Antibody Fv design against a Bacteroides DUF3853 family protein

Target, the DUF3853 family protein: MIGAERIPDDTPLFKLTVGELKTFIESIIPQAPVTKEKKYVYGYKGIAEIFQCSLSKAQSIKMSGAIDKAIIQTGRIIKVDVDLALKLLQK

Starting Fv (numbered sequentially per chain; H: marks heavy, L: light, and target residues take no prefix): VH: QVQLQQSDAELVKPGASVKISCKASGYDYKDKGSHWAKQKPEQGLEWIGYIDTDDGETKYNEKFKGKATLTADKSSSTAYMQLNSLTSEDSAVYFCKRFIPDHWGQGTTLTVSS VL: DIQMTQSPASLSVSVGETVTITCRASENINFFVAWYQQKQGKSPQLLVYATDNLADGVPSRFSGSGSGTQYSLKINSLQSEDFGSYYCQHTFDGTMTFGGGTRLEIK

Modelled complex:
């Protein structure tokens, strides 16, 4: 029977399963910021895919400057940090 | 605060039309798109389409072309969905949502009964 | 057309257990996956977007992962408020498709 209750602090370690111990350890280690793979998209098509909008709306978003901090532009190539772009527009 | 307020529940007869509204407040200009979804009881969510409330540009799921017509009033930040030629298959909860920030209206229940 | 196959369709589990819900896309959707929680009678609520970004206010016991065609939502140390329905959604290629949903029930 597994209820909603936390493992009591006075539980002897030998009473824990390996799974319970693993779960407990994971819960007290600060969830290390999961090192997320950087996600990139390119051009106005990429912006439109991020924001679920038309190409013309994607151009408007880019021209507004709202996601400038997420844009890495090397010459003619518009490269966008997906996670940062999404966070910038969620504000 | 972003808020999406949908119009009240509707009880209508087969063959009629209904227009559901979705008024946005608390948004800035960053996301003007309005998406619409349908959810029948005991069924999942279906995407209906999208409208940009600024310029009226639309995109539809092919399944809903002819059934749904999306419009918008830019000055009031209100999107509308008209459903035509209603049948019992159109009885569902209809949601509007904005993608950024991700926010959903409260839902509008449509009941089509004879 | 990109299909999303969500599994399991329903799951009966106890509080404190760890749950994994899976969505498989019919083709590569390039990390454009969102996960929603929906309580009966309520609007869906975003949990995770772009595969592994936790939405604001969502407890850290939720996490997303995956790549290519296979994506997962994981709920660690399930709490009583976590019961309800869960949906994946792809947002790739200018369209949206939801998975069939997973009803998570208390055992």
């Amino acid at each position: 029977m597994i209820g909603a209750e936390r493992i009591p602090d006075d539980t002897p370690l030998f009473k824990l399963t390996v799974g319970e111990l693993k779960t407990f350890i994971e819960s007290i280690i600060p969830q290390a910021p999961v090192t997320k793979e950087k996600k990139y998209v390119y051009g106005y098509k990429g912006i439109a895919e991020i924001f679920q909008c038309s190409l013309s709306k994607a151009q408007s978003i880019k021209m507004s400057g709202a996601i400038d901090k997420a844009i890495i532009q090397t010459g003619r190539i518009i490269k966008v940090d997906v996670d940062l772009a999404l966070k910038l527009l969620q504000k | 605060q972003v808020q999406l307020q949908q119009s009240d529940a509707e009880l209508v007869k087969p063959g009629a039309s209904v227009k559901i509204s979705c008024k946005a407040s608390g948004y800035d200009y960053k996301d003007k798109g309005s998406h619409w979804a349908k959810q029948k009881p005991e069924q999942g969510l279906e995407w209906i389409g999208y409208i940009d409330t600024d310029d009226g540009e639309t995109k539809y799921n092919e399944k809903f072309k002819g059934k749904a017509t999306l419009t918008a009033d830019k000055s009031s930040s209100t999107a509308y969905m008209q459903l035509n030629s209603l049948t019992s298959e159109d009885s569902a909860v209809y949601f509007c949502k904005r993608f950024i920030p991700d926010h959903w209206g409260q839902g509008t229940t449509l009941t089509v009964s004879s | 057309d990109i299909q999303m196959t969500q599994s399991p369709a329903s799951l009966s589990v106890s509080v404190g257990e760890t749950v994994t819900i899976t969505c498989r896309a019919s083709e590569n959707i390039n990390f454009f996956v969102a996960w929603y929680q929906q309580k009966q009678g309520k609007s869906p609520q975003l949990l995770v977007y772009a595969t592994d970004n936790l939405a604001d206010g969502v407890p850290s016991r939720f996490s997303g992962s995956g790549s290519g065609t296979q994506y997962s939502l994981k709920i660690n140390s399930l709490q009583s408020e976590d019961f309800g329905s869960y949906y994946c959604q792809h947002t790739f290629d200018g369209t949206m498709t939801f998975g069939g949903g997973t009803r998570l029930e208390i055992k």

All structures and binding effects described here, however plausible, are computed rather than measured.

1. Glutamate in place of H:Asp52, with aspartate in place of L:Thr91, is predicted to diminish binding. In the starting design H:Asp52 forms a salt bridge with Lys57, and L:Thr91 rests against Gln52. The variant has no reliable pose, so repulsion between L:Asp91 and nearby Glu49 is only a possible cause. The starting design remains the current lead.

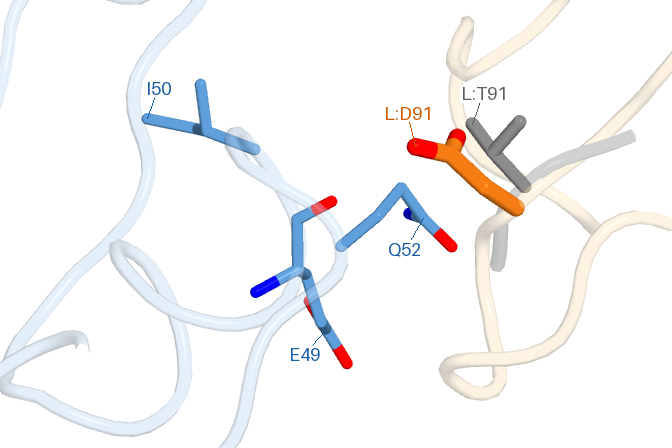
Aspartate in place of L:Thr91, overlaid on the earlier pose near Glu49, Ile50 and Gln52, with the old side chain gray, the new orange and target residues blue. Each close-up shows one of several predicted models, with close polar atoms joined by dashes; some don't hold up in repeat predictions, and the text doesn't count them.

2. Isoleucines in place of both H:Tyr29 and H:Lys30 are predicted to boost binding. Position H:29 has no steady contact before or after. H:Lys30 only grazes Leu89 and Lys91, whereas H:Ile30 packs against Ile61, suggesting that this patch prefers a nonpolar neighbor. The H:Asp31 backbone gains a hydrogen bond to Lys57, while H:Glu57 loses one to Ser54. Both swaps carry forward.

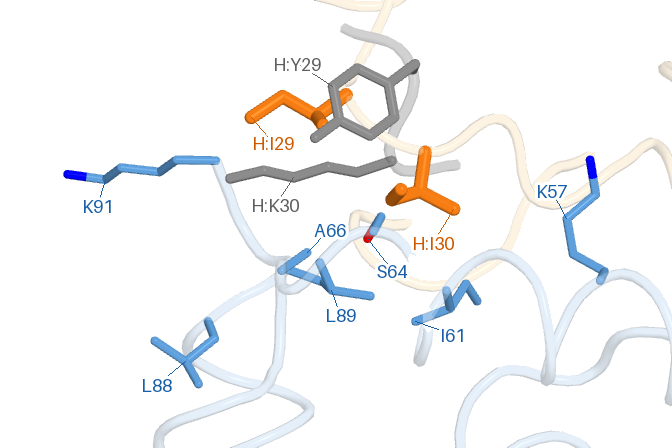
Isoleucines in place of H:Tyr29 and H:Lys30, near Ile61, Leu89 and Lys91.

3. This step puts isoleucines in place of H:Tyr50 and H:Glu57 and lysine in place of L:Asp52, and is predicted to diminish binding. No dependable pose emerges. The old side chains hydrogen-bond to the Ser54 backbone, hydrogen-bond to Ser56 and pair with Lys39, respectively. Isoleucine cannot supply such bonds, and lysine would probably repel Lys39. The current lead stands.

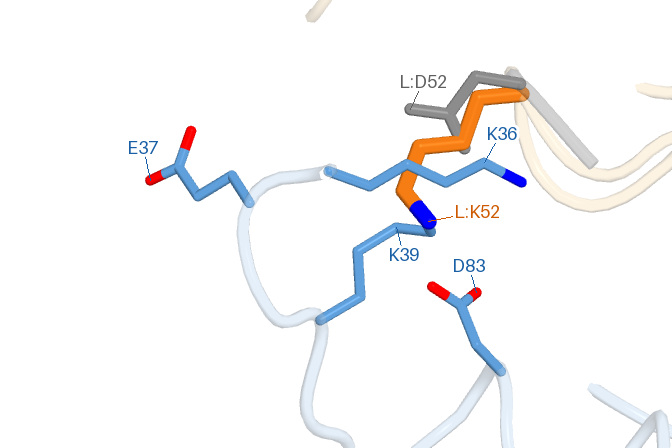
Lysine in place of L:Asp52, overlaid on the earlier pose near Lys36, Lys39 and Asp83.

4. With leucine in place of H:Lys32 and arginine in place of L:Asn53, the prediction is a boost in binding. H:Lys32 packs only against Phe51, while leucine also reaches Ile61 and Leu89, a good match for this hydrophobic cluster. L:Asn53 hydrogen-bonds to Lys36 and Asp83. Arginine instead forms a salt bridge with Asp83, bonds to the Glu37 backbone and lies along Lys36 and Lys39, despite the like charge. Either swap could be responsible, and both join the current lead.

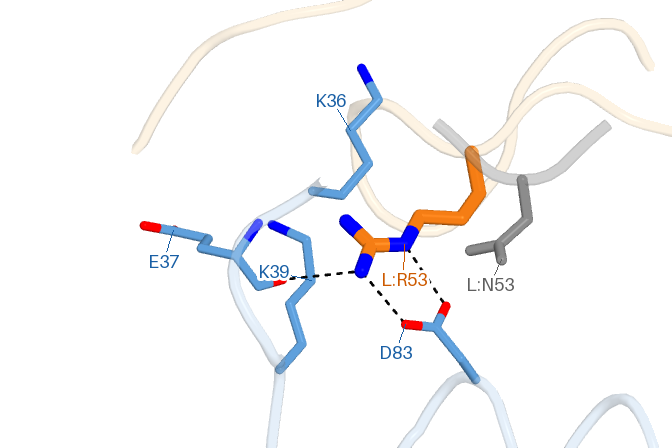
Arginine in place of L:Asn53, near Lys36, Glu37, Lys39 and Asp83.

5. Serine in place of L:Thr91 and tyrosine in place of L:Phe92 leave predicted binding about level. Serine keeps the Gln52 contact, and tyrosine keeps Lys45 but gives up Glu49. These conservative swaps appear tolerated, but are not adopted.

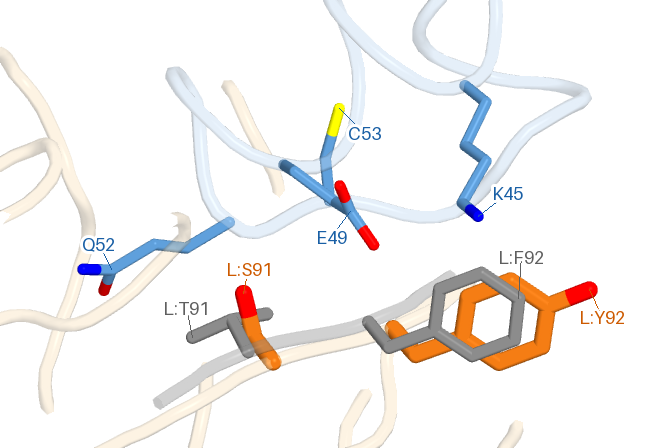
Serine in place of L:Thr91 and tyrosine in place of L:Phe92, near Lys45, Glu49 and Gln52.

6. Phenylalanine in place of H:Leu32, with threonine in place of L:Gly94, is predicted to diminish binding sharply. Leucine fits among Phe51, Ile61 and Leu89, and glycine makes a backbone-to-backbone hydrogen bond with Cys53. Extra bulk may disturb either site, though the variant cannot be placed reliably. Both swaps are dropped.

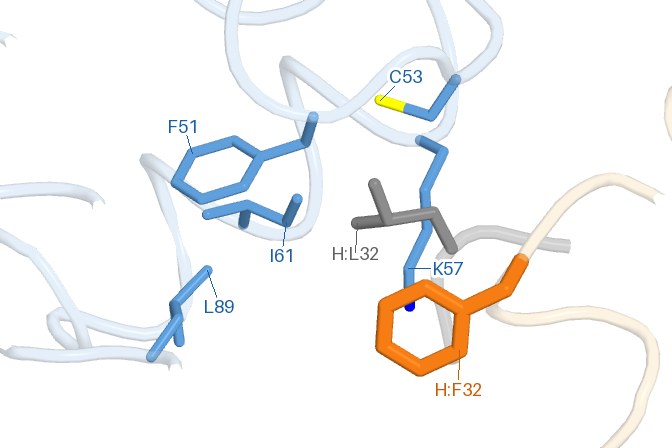
Phenylalanine in place of H:Leu32, near Phe51, Ile61 and Leu89.

7. Asparagine in place of H:Ile30 and methionine in place of H:Phe99 make little difference to predicted binding. Packing between H:30 and Leu89 fades to a graze, and methionine retains Gln52 while losing Phe51 and Leu86. The contacts do not explain why this costs so little. Neither swap is kept.

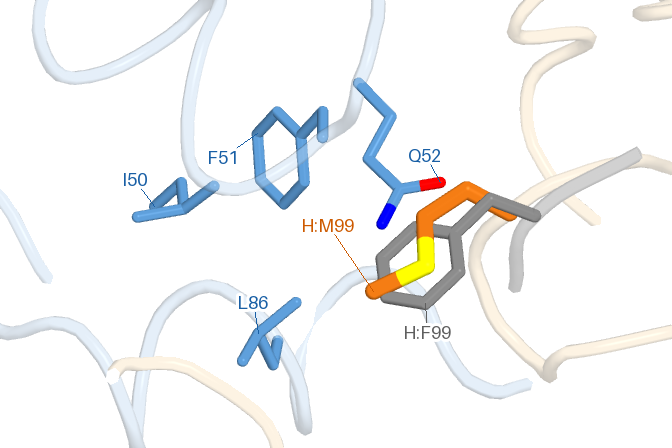
Methionine in place of H:Phe99, near Phe51, Gln52 and Leu86.

8. Threonine in place of H:Asp28, tryptophan in place of L:Ala50 and serine in place of L:Thr91 are predicted to leave binding much the same. Threonine just brushes Lys91, and serine still meets Gln52. Where alanine skims Lys39, tryptophan packs against Lys38 and Val82. L:Phe31 and L:Asp52 switch from Lys39 to Lys38, and L:Arg53 loses its Glu37 bond, so gains and losses may cancel. The current lead is unchanged.

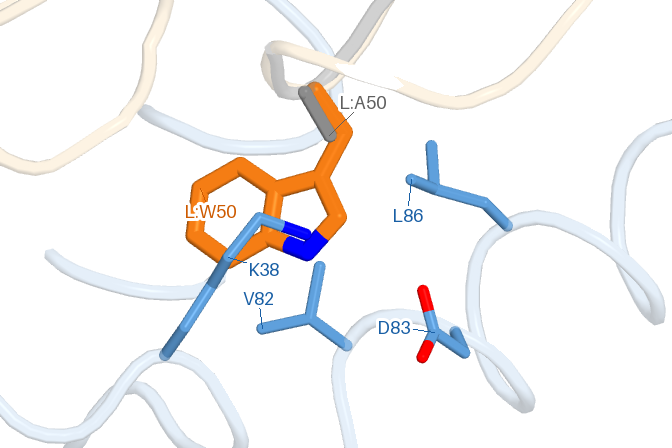
Tryptophan in place of L:Ala50, near Lys38 and Val82, with the old binder overlaid on the new pose.

9. For alanine in place of H:Leu32 and tyrosine in place of L:Phe31, predicted binding diminishes greatly. No trustworthy pose results. Alanine is probably too short to span Phe51, Ile61 and Leu89, though tyrosine also adds a hydroxyl to a ring lying against Lys39, Val41 and Val82. The pair is discarded.

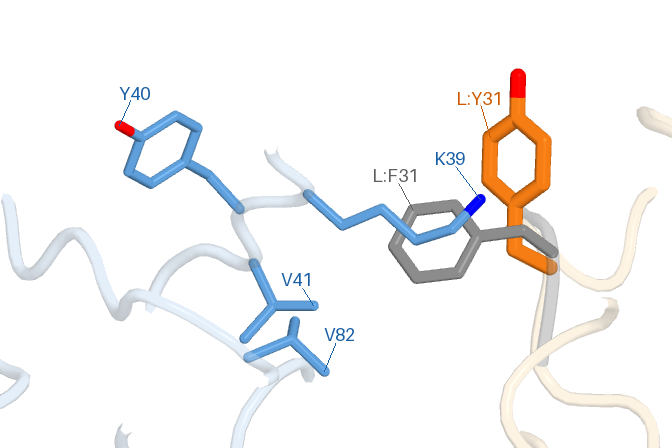
Tyrosine in place of L:Phe31, overlaid on the earlier pose near Lys39, Val41 and Val82.

10. Aspartate in place of H:Leu32, tyrosine in place of H:Asp54 and serine in place of L:Arg53 are predicted to diminish binding severely. The pose is uncertain, but the swaps would bring a charge to the hydrophobic cluster and remove salt bridges to Lys57 and Asp83. Any of these could contribute, and none is kept.

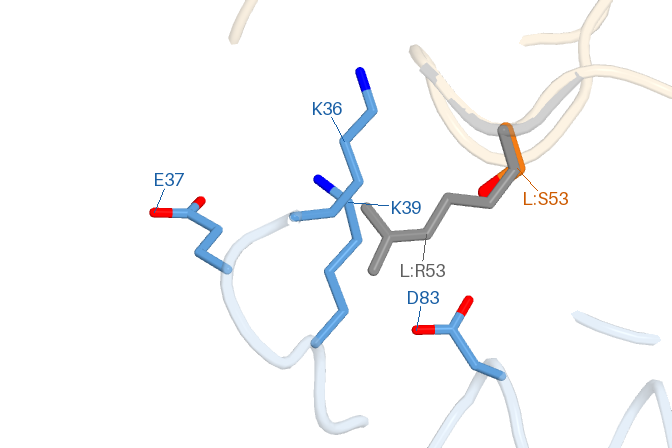
Serine in place of L:Arg53, overlaid on the earlier pose near Lys36, Lys39 and Asp83.

11. Valine in place of H:Ile100, isoleucine in place of L:Phe31 and serine in place of L:Thr91 are together predicted to boost binding. Valine keeps Phe51 and Leu86 but releases Leu89 and Gln90. L:Ile31 leaves Lys39, Val41 and Val82 and merely brushes Glu49, while L:Phe32 and L:Ala50 pick up Lys39. Serine adds a hydrogen bond to the Glu49 backbone. The smaller side chains may let the loops settle differently, since serine brings no evident gain in steps 5 and 8. All three swaps enter the current lead.

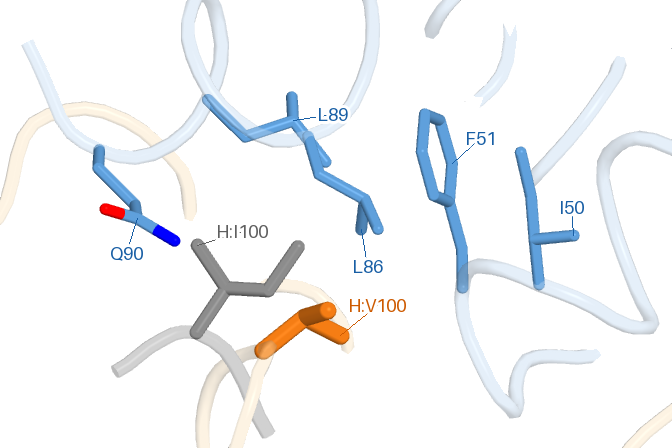
Valine in place of H:Ile100, near Phe51, Leu86, Leu89 and Gln90.

12. Threonine in place of L:Gln89, with tryptophan in place of L:Gly94, is predicted to diminish binding steeply. The variant lacks a credible pose. Threonine may fall short of the hydrogen bond that glutamine makes to Gln52, and tryptophan may crowd the backbone pairing with Cys53. The current lead holds.

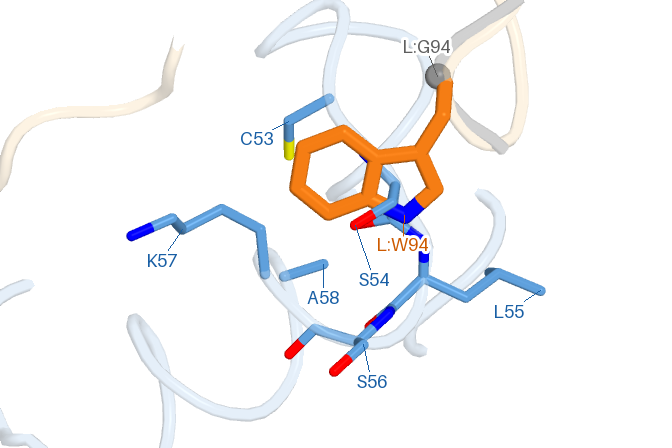
Tryptophan in place of L:Gly94, overlaid on the earlier pose near Cys53, Ser54 and Leu55.

13. Threonine in place of L:Ser91 and tyrosine in place of L:Phe92 are predicted to be roughly neutral for binding. Threonine retains the Gln52 contact and the Glu49 backbone bond, so that bond does not require serine. Tyrosine loosens contact with Lys45, and H:Phe99 takes over Phe51 and Leu86 from H:Val100. The swaps are set aside.

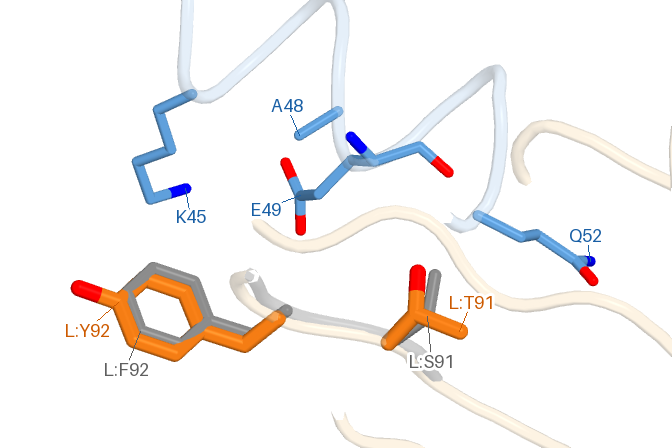
Threonine in place of L:Ser91 and tyrosine in place of L:Phe92, near Lys45, Glu49 and Gln52.

14. With serine in place of H:Asp102 and leucine in place of L:Asp93, predicted binding hardly moves. Neither residue at H:102 steadily touches the target. Leucine stays against Leu55 but trades aspartate's hydrogen bond to that backbone for packing with Lys45, perhaps an even exchange. Neither swap carries forward.

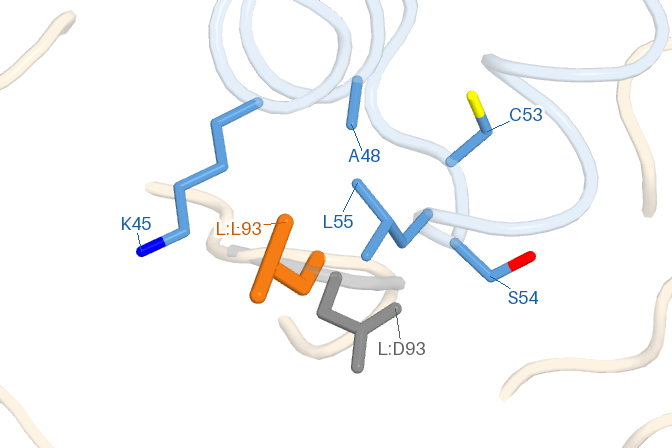
Leucine in place of L:Asp93, near Lys45, Ala48 and Leu55.

15. Phenylalanine in place of H:Val100 and leucine in place of L:Gly94 are predicted to diminish binding. Phenylalanine adds Gln52 to valine's contacts. Leucine lies against Cys53 and Ser54 but loses glycine's backbone bond, and nearby heavy-chain hydrogen bonds rearrange. That loss may outweigh the added packing, consistent with steps 6 and 12. The current lead stays.

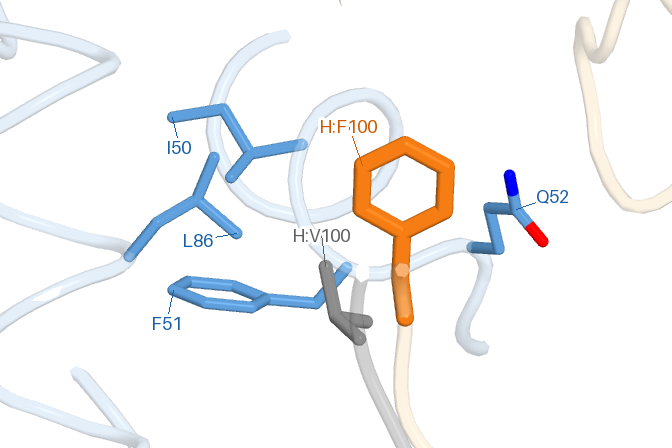
Phenylalanine in place of H:Val100, near Phe51, Gln52 and Leu86.

16. Putting serine in place of L:Arg53 and tyrosine in place of L:Asp93 diminishes predicted binding. Serine hydrogen-bonds to Lys39 and Asp83 but lacks arginine's salt bridge, packing and Glu37 bond. Tyrosine spreads over Lys45, Ala48, Glu49 and Leu55 while losing the Leu55 backbone bond. Step 14 tolerates losing that bond, so arginine's removal seems the likelier cause. Neither swap is retained.

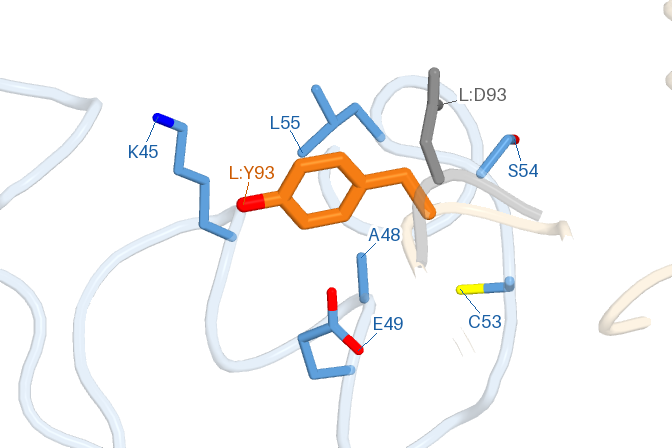
Tyrosine in place of L:Asp93, near Lys45, Ala48, Glu49 and Leu55, with the old binder overlaid on the new pose.

The best design comes from step 11 and is predicted to bind far better than the start. It carries H:Ile29, H:Ile30, H:Leu32, H:Val100, L:Ile31, L:Arg53 and L:Ser91.

Final sequence: VH: QVQLQQSDAELVKPGASVKISCKASGYDIIDLGSHWAKQKPEQGLEWIGYIDTDDGETKYNEKFKGKATLTADKSSSTAYMQLNSLTSEDSAVYFCKRFVPDHWGQGTTLTVSS VL: DIQMTQSPASLSVSVGETVTITCRASENINIFVAWYQQKQGKSPQLLVYATDRLADGVPSRFSGSGSGTQYSLKINSLQSEDFGSYYCQHSFDGTMTFGGGTRLEIK

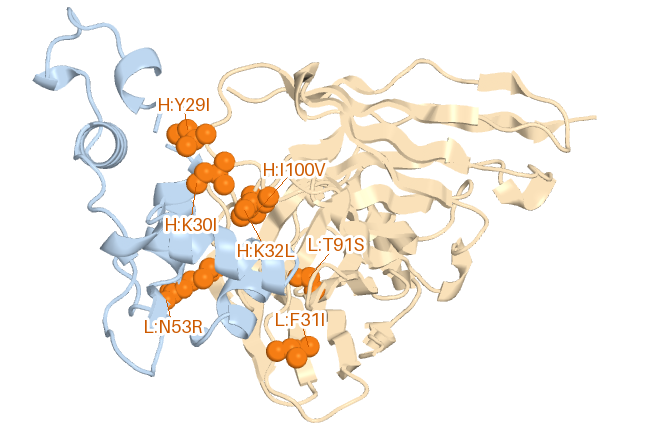
The whole final complex, with the target pale blue, the binder pale orange and side chains that differ from the start as orange spheres.

The predictions favor medium aliphatic side chains at H:30, H:32 and H:100, covering the target's Phe51, Ile61, Leu86 and Leu89, with leucine at H:32 apparently mattering most. Around that patch they favor complementary charges: H:Asp52 and H:Asp54 for Lys57, L:Asp52 for Lys39, and L:Arg53 for Asp83. They also favor glycine at L:94 for backbone pairing with Cys53, hydrogen-bond partners such as L:Gln89 for Gln52, and serine or threonine at L:91.

Because every step combines swaps, these preferences are inferences. The predictions argue against a tiny, aromatic or acidic residue at H:32, added bulk at L:94, and removing the salt bridges.